How does a binder grip a surface where greasy side chains lie among long, charged ones? Our target, an antibiotic biosynthesis monooxygenase from the Terrabacteria group, posed that problem where its helices meet its strands: covering the nonpolar groups meant also accommodating their polar neighbours.

The target sequence: MGFRRAPLNDLYTHGRWVVKEGAQEKLRAAWQEFAEWTSENVPGAIPGQARLLEDLDDPRVFYSFGPWESLEAIAAWRANPGFQERIGRIREVLDSVETHTLRTVVAR

The starting nanobody: QVQLQESGGGLVQAGGSLRLSCAASGHTPLIYSMGWFRQAPGKEREFVGAIVWFSGSTSYADSVKDRFTISRDNAKNTVYLEMNNLKPEDTAVYYCAALRGLSFDIDSESVYRYWGQGTQVTVSS

Predicted starting complex, target first:
């Protein structure tokens, strides 16, 4: 049996979020609202699978990931006015952010 | 992969105008920001301006603010740099760059992963 593409969970968005000094709880709360909004309002977001993780070696750094049904869904998410509004608010508590769009190449 | 192709460079007299184009091809649907950078002989590459693709928000270096304008054509996956009231100090190779991930540091060359080959702009006195 060869590898089968898993189109529903083949794509992930990933972010590295660096908060301003002391803004950890503000990021957590804003990201949670952003993820809930995404799940409720953006077709092609896969609910219940998004994570925001803290870096245990650097208290100002967080990592996020979440799976997507398609590239089109990710593009529509980023084009949504609700995305722009929420990212604008999150920016206020960050020193930087970097994101990537990733495809699964190994799964166990 | 994103491929970027600049065009529209050339020789222009001081006070003149020039419009640069940057056409994007390949995996373009996720482009977040497109930026223009320039490098004069013997100098480091510097930020000129950028546009956030979906919102249309623009940002400019202070040295070109009020003289340069960035716009986009969504149908052609193309951004433009309209340069007015050109000065000899604007002489440089101009580069287009693209960022597919979200970043708030769109004026930093280090966040851009895709770059064009550059187009020469020469402003004579």
């Amino acid at each position: 049996m060869g590898f089968r593409r898993a189109p529903l969970n083949d794509l992930y968005t990933h972010g590295r979020w660096v908060v301003k000094e002391g803004a950890q709880e503000k990021l957590r709360a804003a990201w949670q609202e952003f993820a809930e909004w995404t799940s409720e309002n953006v077709p092609g977001a896969i609910p219940g699978q998004a994570r925001l993780l803290e870096d245990l070696d650097d208290p100002r750094v967080f990592y996020s990931f979440g799976p997507w049904e398609s590239l089109e869904a990710i593009a529509a998410w980023r084009a949504n006015p609700g995305f722009q509004e929420r990212i604008g608010r999150i920016r206020e508590v960050l020193d930087s952010v970097e994101t990537h769009t990733l495809r699964t190449v190994v799964a166990r | 992969q994103v491929q970027l192709q600049e065009s529209g460079g050339g020789l222009v007299q001081a006070g003149g105008s020039l419009r640069l184009s940057c056409a994007a091809s390949g995996h373009t649907p996720l482009i977040y920001s497109m930026g223009w950078f320039r490098q004069a002989p013997g100098k480091e590459r510097e930020f000129v301006g950028a546009i956030v693709w979906f919102s249309g928000s623009t940002s400019y270096a202070d040295s070109v603010k009020d003289r340069f304008t960035i716009s986009r054509d969504n149908a052609k996956n193309t951004v433009y740099l309209e340069m007015n009231n050109l000065k000899p100090e604007d002489t440089a190779v101009y580069y287009c760059a693209a960022l597919r991930g979200l970043s708030f540091d769109i004026d930093s060359e280090s966040v851009y992963r895709y770059w064009g080959q550059g187009t020469q702009v020469t402003v004579s006195s």

Numbering runs sequentially along each chain, without an antibody scheme. All structures and outcomes here are model predictions, and experiments might disagree. Each variant was made from the best design so far, the reference, and compared with it.

## Variant 1: L102 and R113

We began in the nanobody's CDR3 with L102→K and R113→Q. The starting design could not be placed reliably, so neither residue had identifiable partners. The result was a predicted loss. The variant's placement was also uncertain, leaving no contacts to explain it.

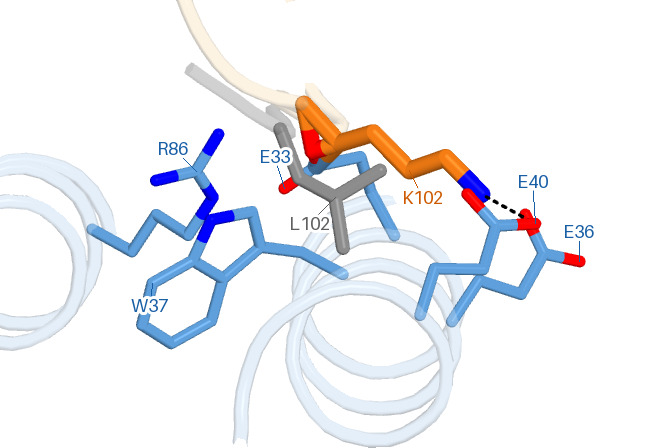
L102→K near target E33, E36, W37, E40 and R86, with the old binder laid onto the new pose (old side chain gray, new orange, target blue). In every panel, a dashed line is a polar contact in that particular model; the discussion ignores those that don't recur across predictions.

## Variant 2: P29 and L30

In CDR1, still without known partners, came P29→L and L30→I. The modelled interface improved, and this became the reference. A credible pose emerged: L29 lay against the target's helical L71, E72 and A75, while I30 met target L71, I74 and T101 and hydrogen-bonded through its backbone to R78. Together, the aliphatic pair probably gave the loop a nonpolar foothold.

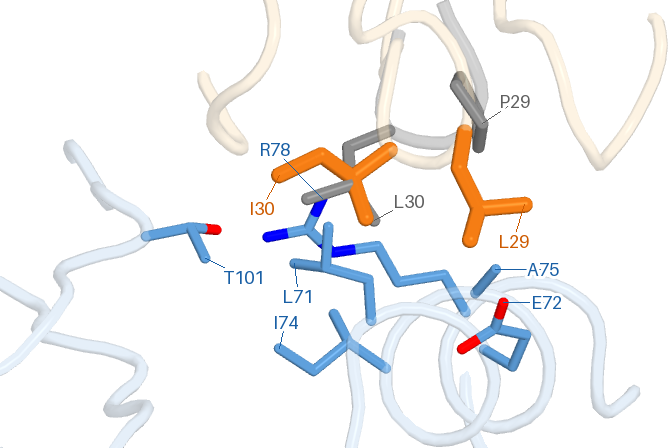
P29→L and L30→I with target L71, E72, I74, A75, R78 and T101.

## Variant 3: F54 and F104

F54→P changed a CDR2 ring resting on target R78 and A79, and F104→Y a CDR3 ring nestled among target I87, R91, L94 and V97. The predicted loss was large, and the pose became uncertain. Proline may have distorted CDR2, or the tyrosine hydroxyl may have suited its greasy surroundings poorly.

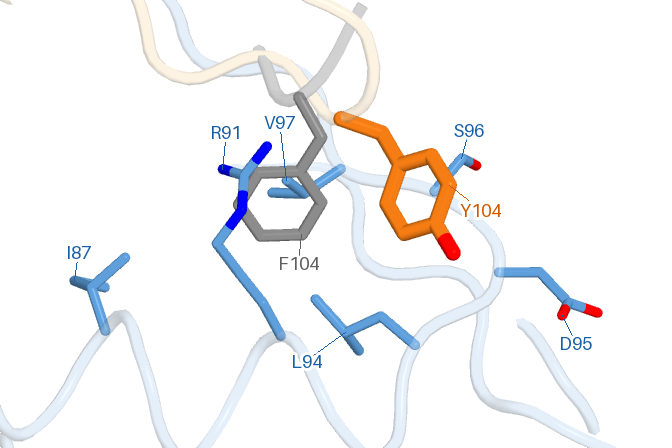
F104→Y with target I87, R91, L94, D95, S96 and V97.

## Variant 4: L29, Y32 and L102

L29→K, Y32→E and L102→K each introduced a charge. L29 had covered the target's helix, and Y32 grazed its R78. L102 had touched target I87, V97 and T99, pairing backbone to backbone with T99. The modelled interface deteriorated sharply, leaving no dependable placement. Burying charge where the leucines had been was a plausible cost.

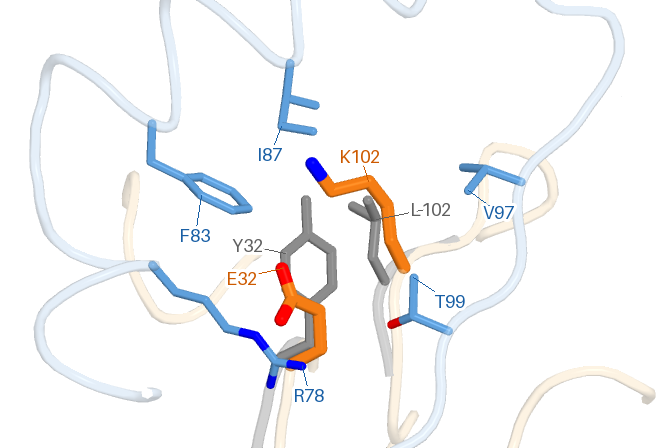
L102→K and Y32→E with target R78, F83, I87, V97 and T99, the variant laid onto the earlier design's pose.

## Variant 5: L29 and G101

L29→Q altered the contact with target L71, E72 and A75, while G101→R replaced a CDR3 glycine that skimmed target T99. This pair was expected to reduce affinity greatly, and no trustworthy pose remained. Glutamine may have been too polar for the helix, or arginine too large for the glycine's space.

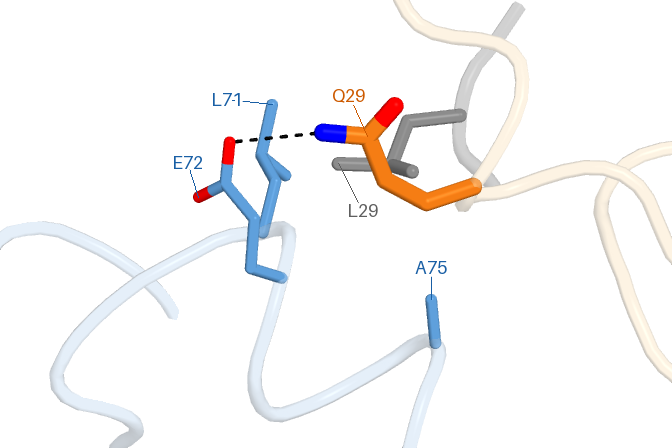
L29→Q with target L71, E72 and A75.

## Variant 6: I30, S55 and G101

Next came I30→S, S55→A and G101→Y. I30 had leaned on target L71, I74 and T101, whereas S55 in CDR2 and G101 only brushed target Q84 and T99, respectively. A large predicted loss followed, with the placement unresolved. Serine offered less nonpolar surface, and tyrosine might have crowded the target's strand.

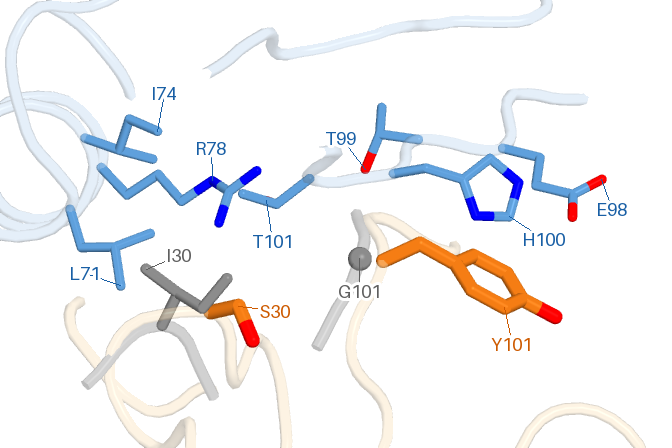
I30→S and G101→Y with target L71, I74, R78, E98, T99, H100 and T101.

## Variant 7: L102, F104 and S108

L102→M and F104→L changed the CDR3 residues spanning target I87 and V97, and S108→N changed one without a steady partner. Predicted affinity was essentially unchanged, so the reference stayed. M102 kept the leucine's contacts and reached target W17. L104 left target I87 but met S96 and paired with V97's backbone. Both replacements remained hydrophobic, which probably explained the tolerance.

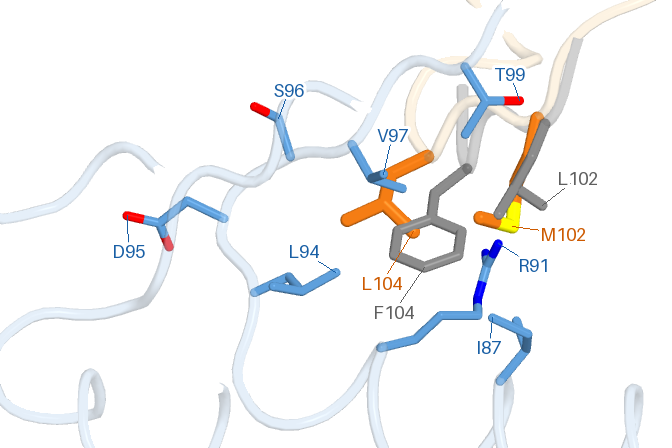
L102→M and F104→L with target I87, R91, L94, D95, S96, V97 and T99.

## Variant 8: I30 and S33

I30→L rearranged the branch touching target L71, I74 and T101, while S33→A changed a CDR1 residue with no lasting contact. The modelled interface held about level, and neither mutation was kept at this stage. L30 traded target L71 for A75 and retained its backbone bond to R78, and A33 stayed unengaged. Either isomer apparently fitted.

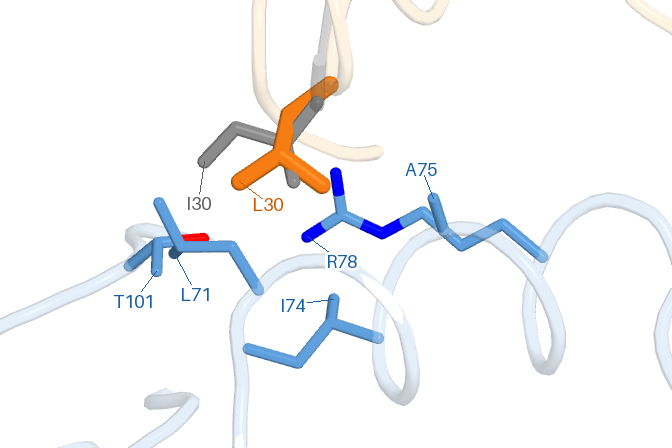
I30→L with target L71, I74, A75, R78 and T101.

## Variant 9: R100 and G101

In CDR3, R100→E reversed the charge of a residue whose backbone bonded to target R78, and G101→P stiffened its neighbour beside target T99. The outcome was a heavy predicted loss, without a reliable pose. Glutamate might seem suited to a nearby arginine, but proline could have disrupted the loop and masked any benefit.

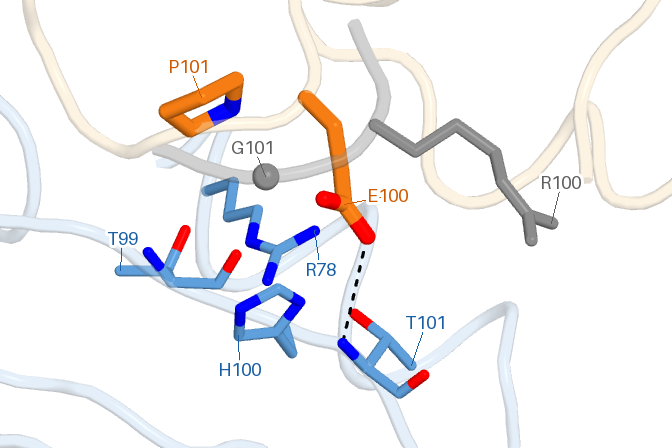
R100→E and G101→P with target R78, T99, H100 and T101.

## Variant 10: I30, S33 and R100

I30→L and S33→A returned, now with R100→T. I30 had touched target L71, I74 and T101, S33 had no steady partner, and R100 bonded through its backbone to target R78. The combination was expected to enhance affinity, and all three mutations entered the reference.

L30 now rested only on target T101, and A33 and T100 had no persistent contacts. However, the nanobody's R113 gained a hydrogen bond to target T99's backbone and settled against H100. Since variant 8 was neutral, R100→T made the difference in this background, perhaps by removing a bulky cation near target R78 and letting CDR3 resettle.

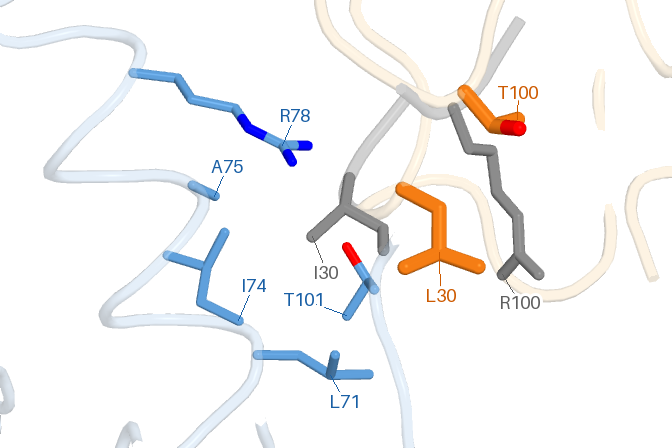
I30→L and R100→T with target L71, I74, A75, R78 and T101.

## Variant 11: T100 and S103

T100→S and S103→A trimmed two CDR3 residues, the first unengaged and the second just reaching target V97. The modelled interface deteriorated. S100 brushed target T99 and A103 still grazed V97, so the contacts offered little explanation.

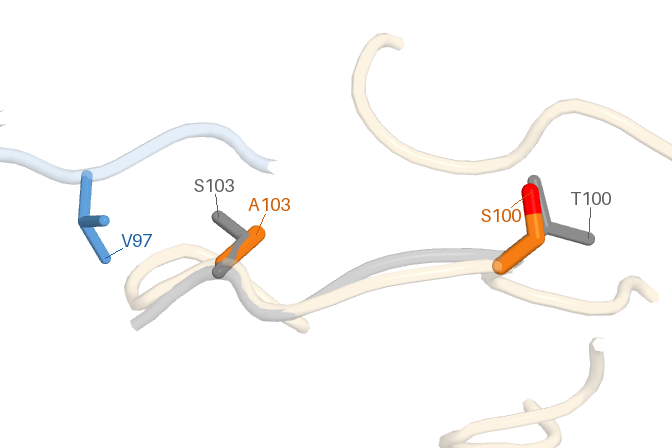
T100→S and S103→A with target V97.

## Variant 12: F104 and R113

F104→Y was now paired with R113→A. F104 had sat among target I87, R91, L94 and V97. R113 had formed a salt bridge with target E98 and hydrogen bonds with T99 and H100. This pairing was expected to reduce affinity substantially. Y104 touched only target R91 and S96, and A113 held nothing steadily. Both a hydrophobic anchor and a polar one seemed to have given way.

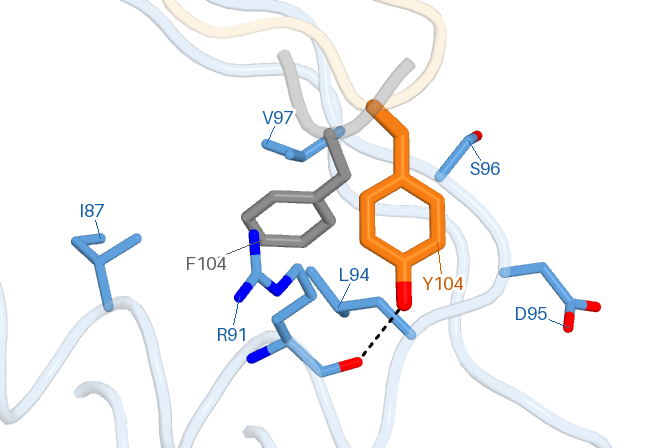
F104→Y with target I87, R91, L94, D95, S96 and V97.

## Variant 13: Y32 and D105

Y32→T shortened a CDR1 residue lightly touching target R78, F83 and Q84, and D105→S removed a CDR3 charge with no stable partner. The predicted loss was large. T32 only grazed target R78, and S105 remained free. The nanobody's S103 gained a backbone bond to target R91, while L102 lost its backbone pairing with target T99. The loops may have shifted, though these changes hardly explained so large an effect.

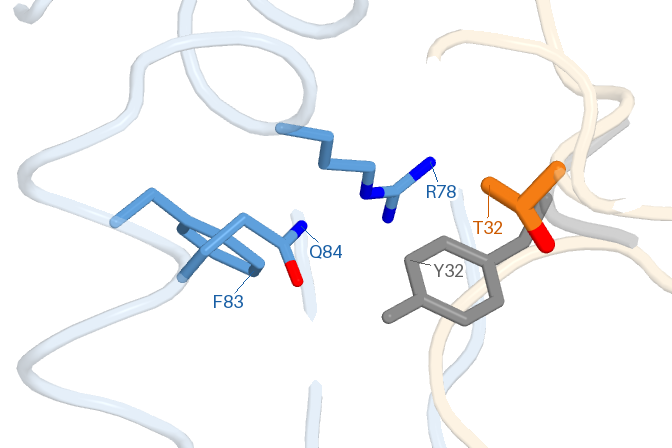
Y32→T with target R78, F83 and Q84.

## Variant 14: S103 and R113

S103→L enlarged the residue skimming target V97, while R113→H shortened the one engaging target E98, T99 and H100. The modelled interface deteriorated markedly. L103 just reached target R91, H113 merely brushed T99, and L102's backbone pairing with T99 disappeared. Histidine, shorter and mostly neutral, probably could not reproduce arginine's network.

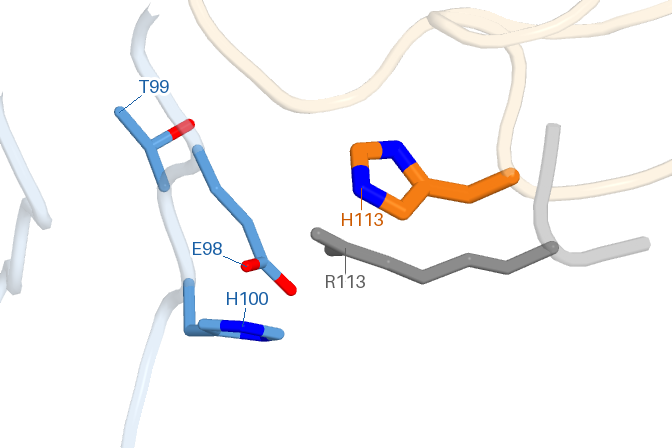
R113→H with target E98, T99 and H100.

## Variant 15: S103 and F104

S103→L appeared again, alongside F104→W. The serine had grazed target V97, and the phenylalanine had occupied the patch of target I87, R91, L94 and V97. This brought a predicted gain and a new reference.

W104 kept all those neighbours, while L103 lightly touched target Q84. The nanobody's Y32 now lay against target R78 and F83 and bonded to R78's backbone. In exchange, F54 left target R78, and L102 lost target V97 and its backbone pairing with T99. The larger ring may have filled the patch better and reseated the loops, although neither mutation was tested alone.

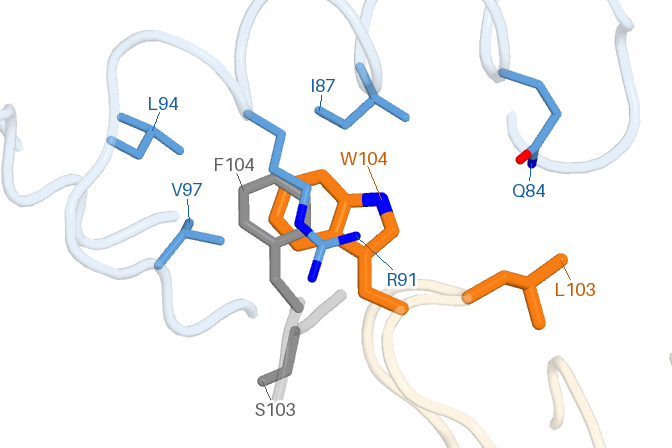
F104→W and S103→L with target Q84, I87, R91, L94 and V97.

## Variant 16: L29 and D105

L29→Y put a ring where leucine met target L71 and E72, and D105→E lengthened an acid now salt-bridged to target R91. Affinity was expected to fall steeply, and the pose was no longer dependable. Tyrosine may have crowded the helix, or the extra methylene may have misplaced the charge.

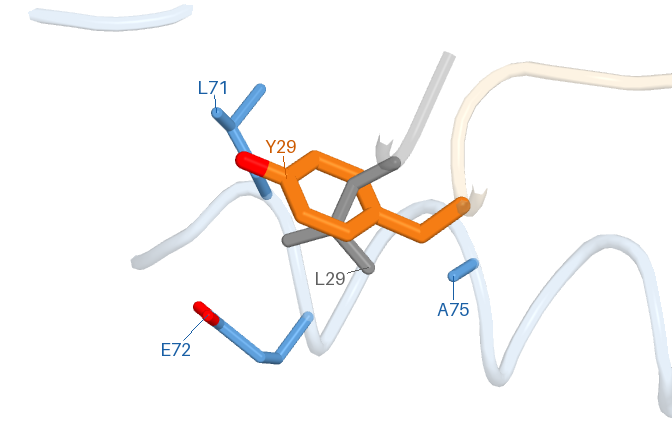
L29→Y with target L71, E72 and A75.

## Variant 17: T100 and W104

T100→L changed a residue whose backbone now bonded to target R78, and W104→L shrank the side chain among target I87, R91, L94 and V97. A large predicted loss resulted. L100 only grazed target R78, and L104 left I87 and L94 for D95 and S96. Y32 abandoned target R78 and F83 to bond with R91, while L29 and F54 regained target A75 and R78, respectively. Leucine at 104 had been tolerated in variant 7, so either this pose depended more on the ring or L100 disturbed it.

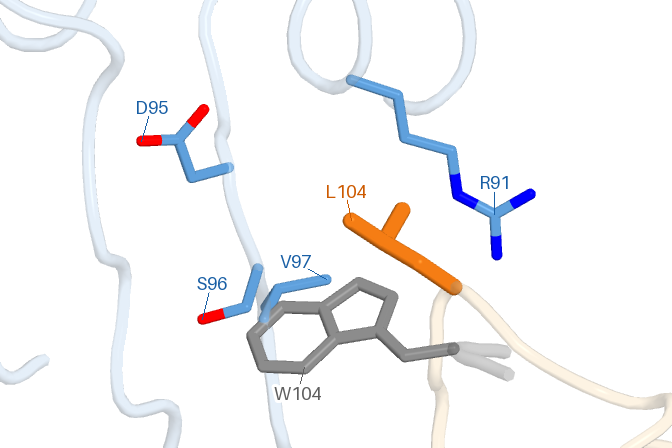
W104→L with target R91, D95, S96 and V97, the old binder laid onto the new pose.

## What the target wanted

The best design was variant 15, carrying P29→L, S33→A, R100→T, S103→L and F104→W, with position 30 back at leucine: QVQLQESGGGLVQAGGSLRLSCAASGHTLLIYAMGWFRQAPGKEREFVGAIVWFSGSTSYADSVKDRFTISRDNAKNTVYLEMNNLKPEDTAVYYCAALTGLLWDIDSESVYRYWGQGTQVTVSS

It showed a large predicted gain over the start, though its modelled interface was only moderately certain.

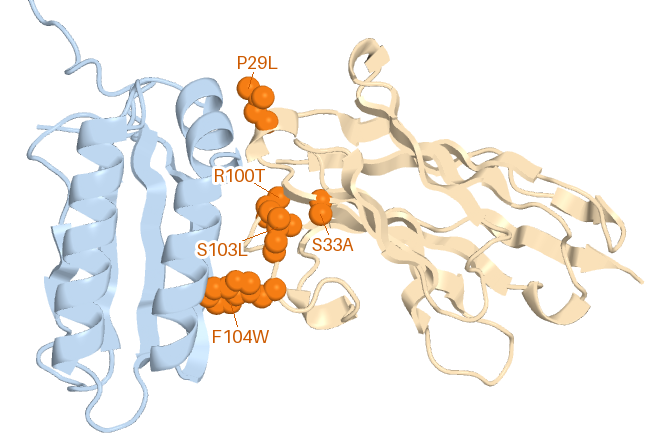
The final complex, with the target pale blue, the binder pale orange and side chains differing from the start as orange spheres.

The predictions favored hydrophobic anchors at both ends of the site. In CDR1, that meant leucine at 29 against target L71 and E72, and leucine or isoleucine at 30 against target T101. In CDR3, it meant leucine or methionine at 102 near target I87 and T99, and a large hydrophobe at 104, tryptophan in the best design, among target I87, R91, L94 and V97.

Between and around these anchors, the predictions favored Y32 against target R78 and F83, F54 on target A79, and threonine and glycine at 100 and 101, their backbones bonding to target R78. D105 paired with target R91, and R113 bonded to target T99 and H100.

The changes to avoid, each seen only in combination with others, were polar or aromatic residues at 29, lysine at 102, tyrosine at 104, replacement of G101, and loss of the nanobody's Y32 or R113.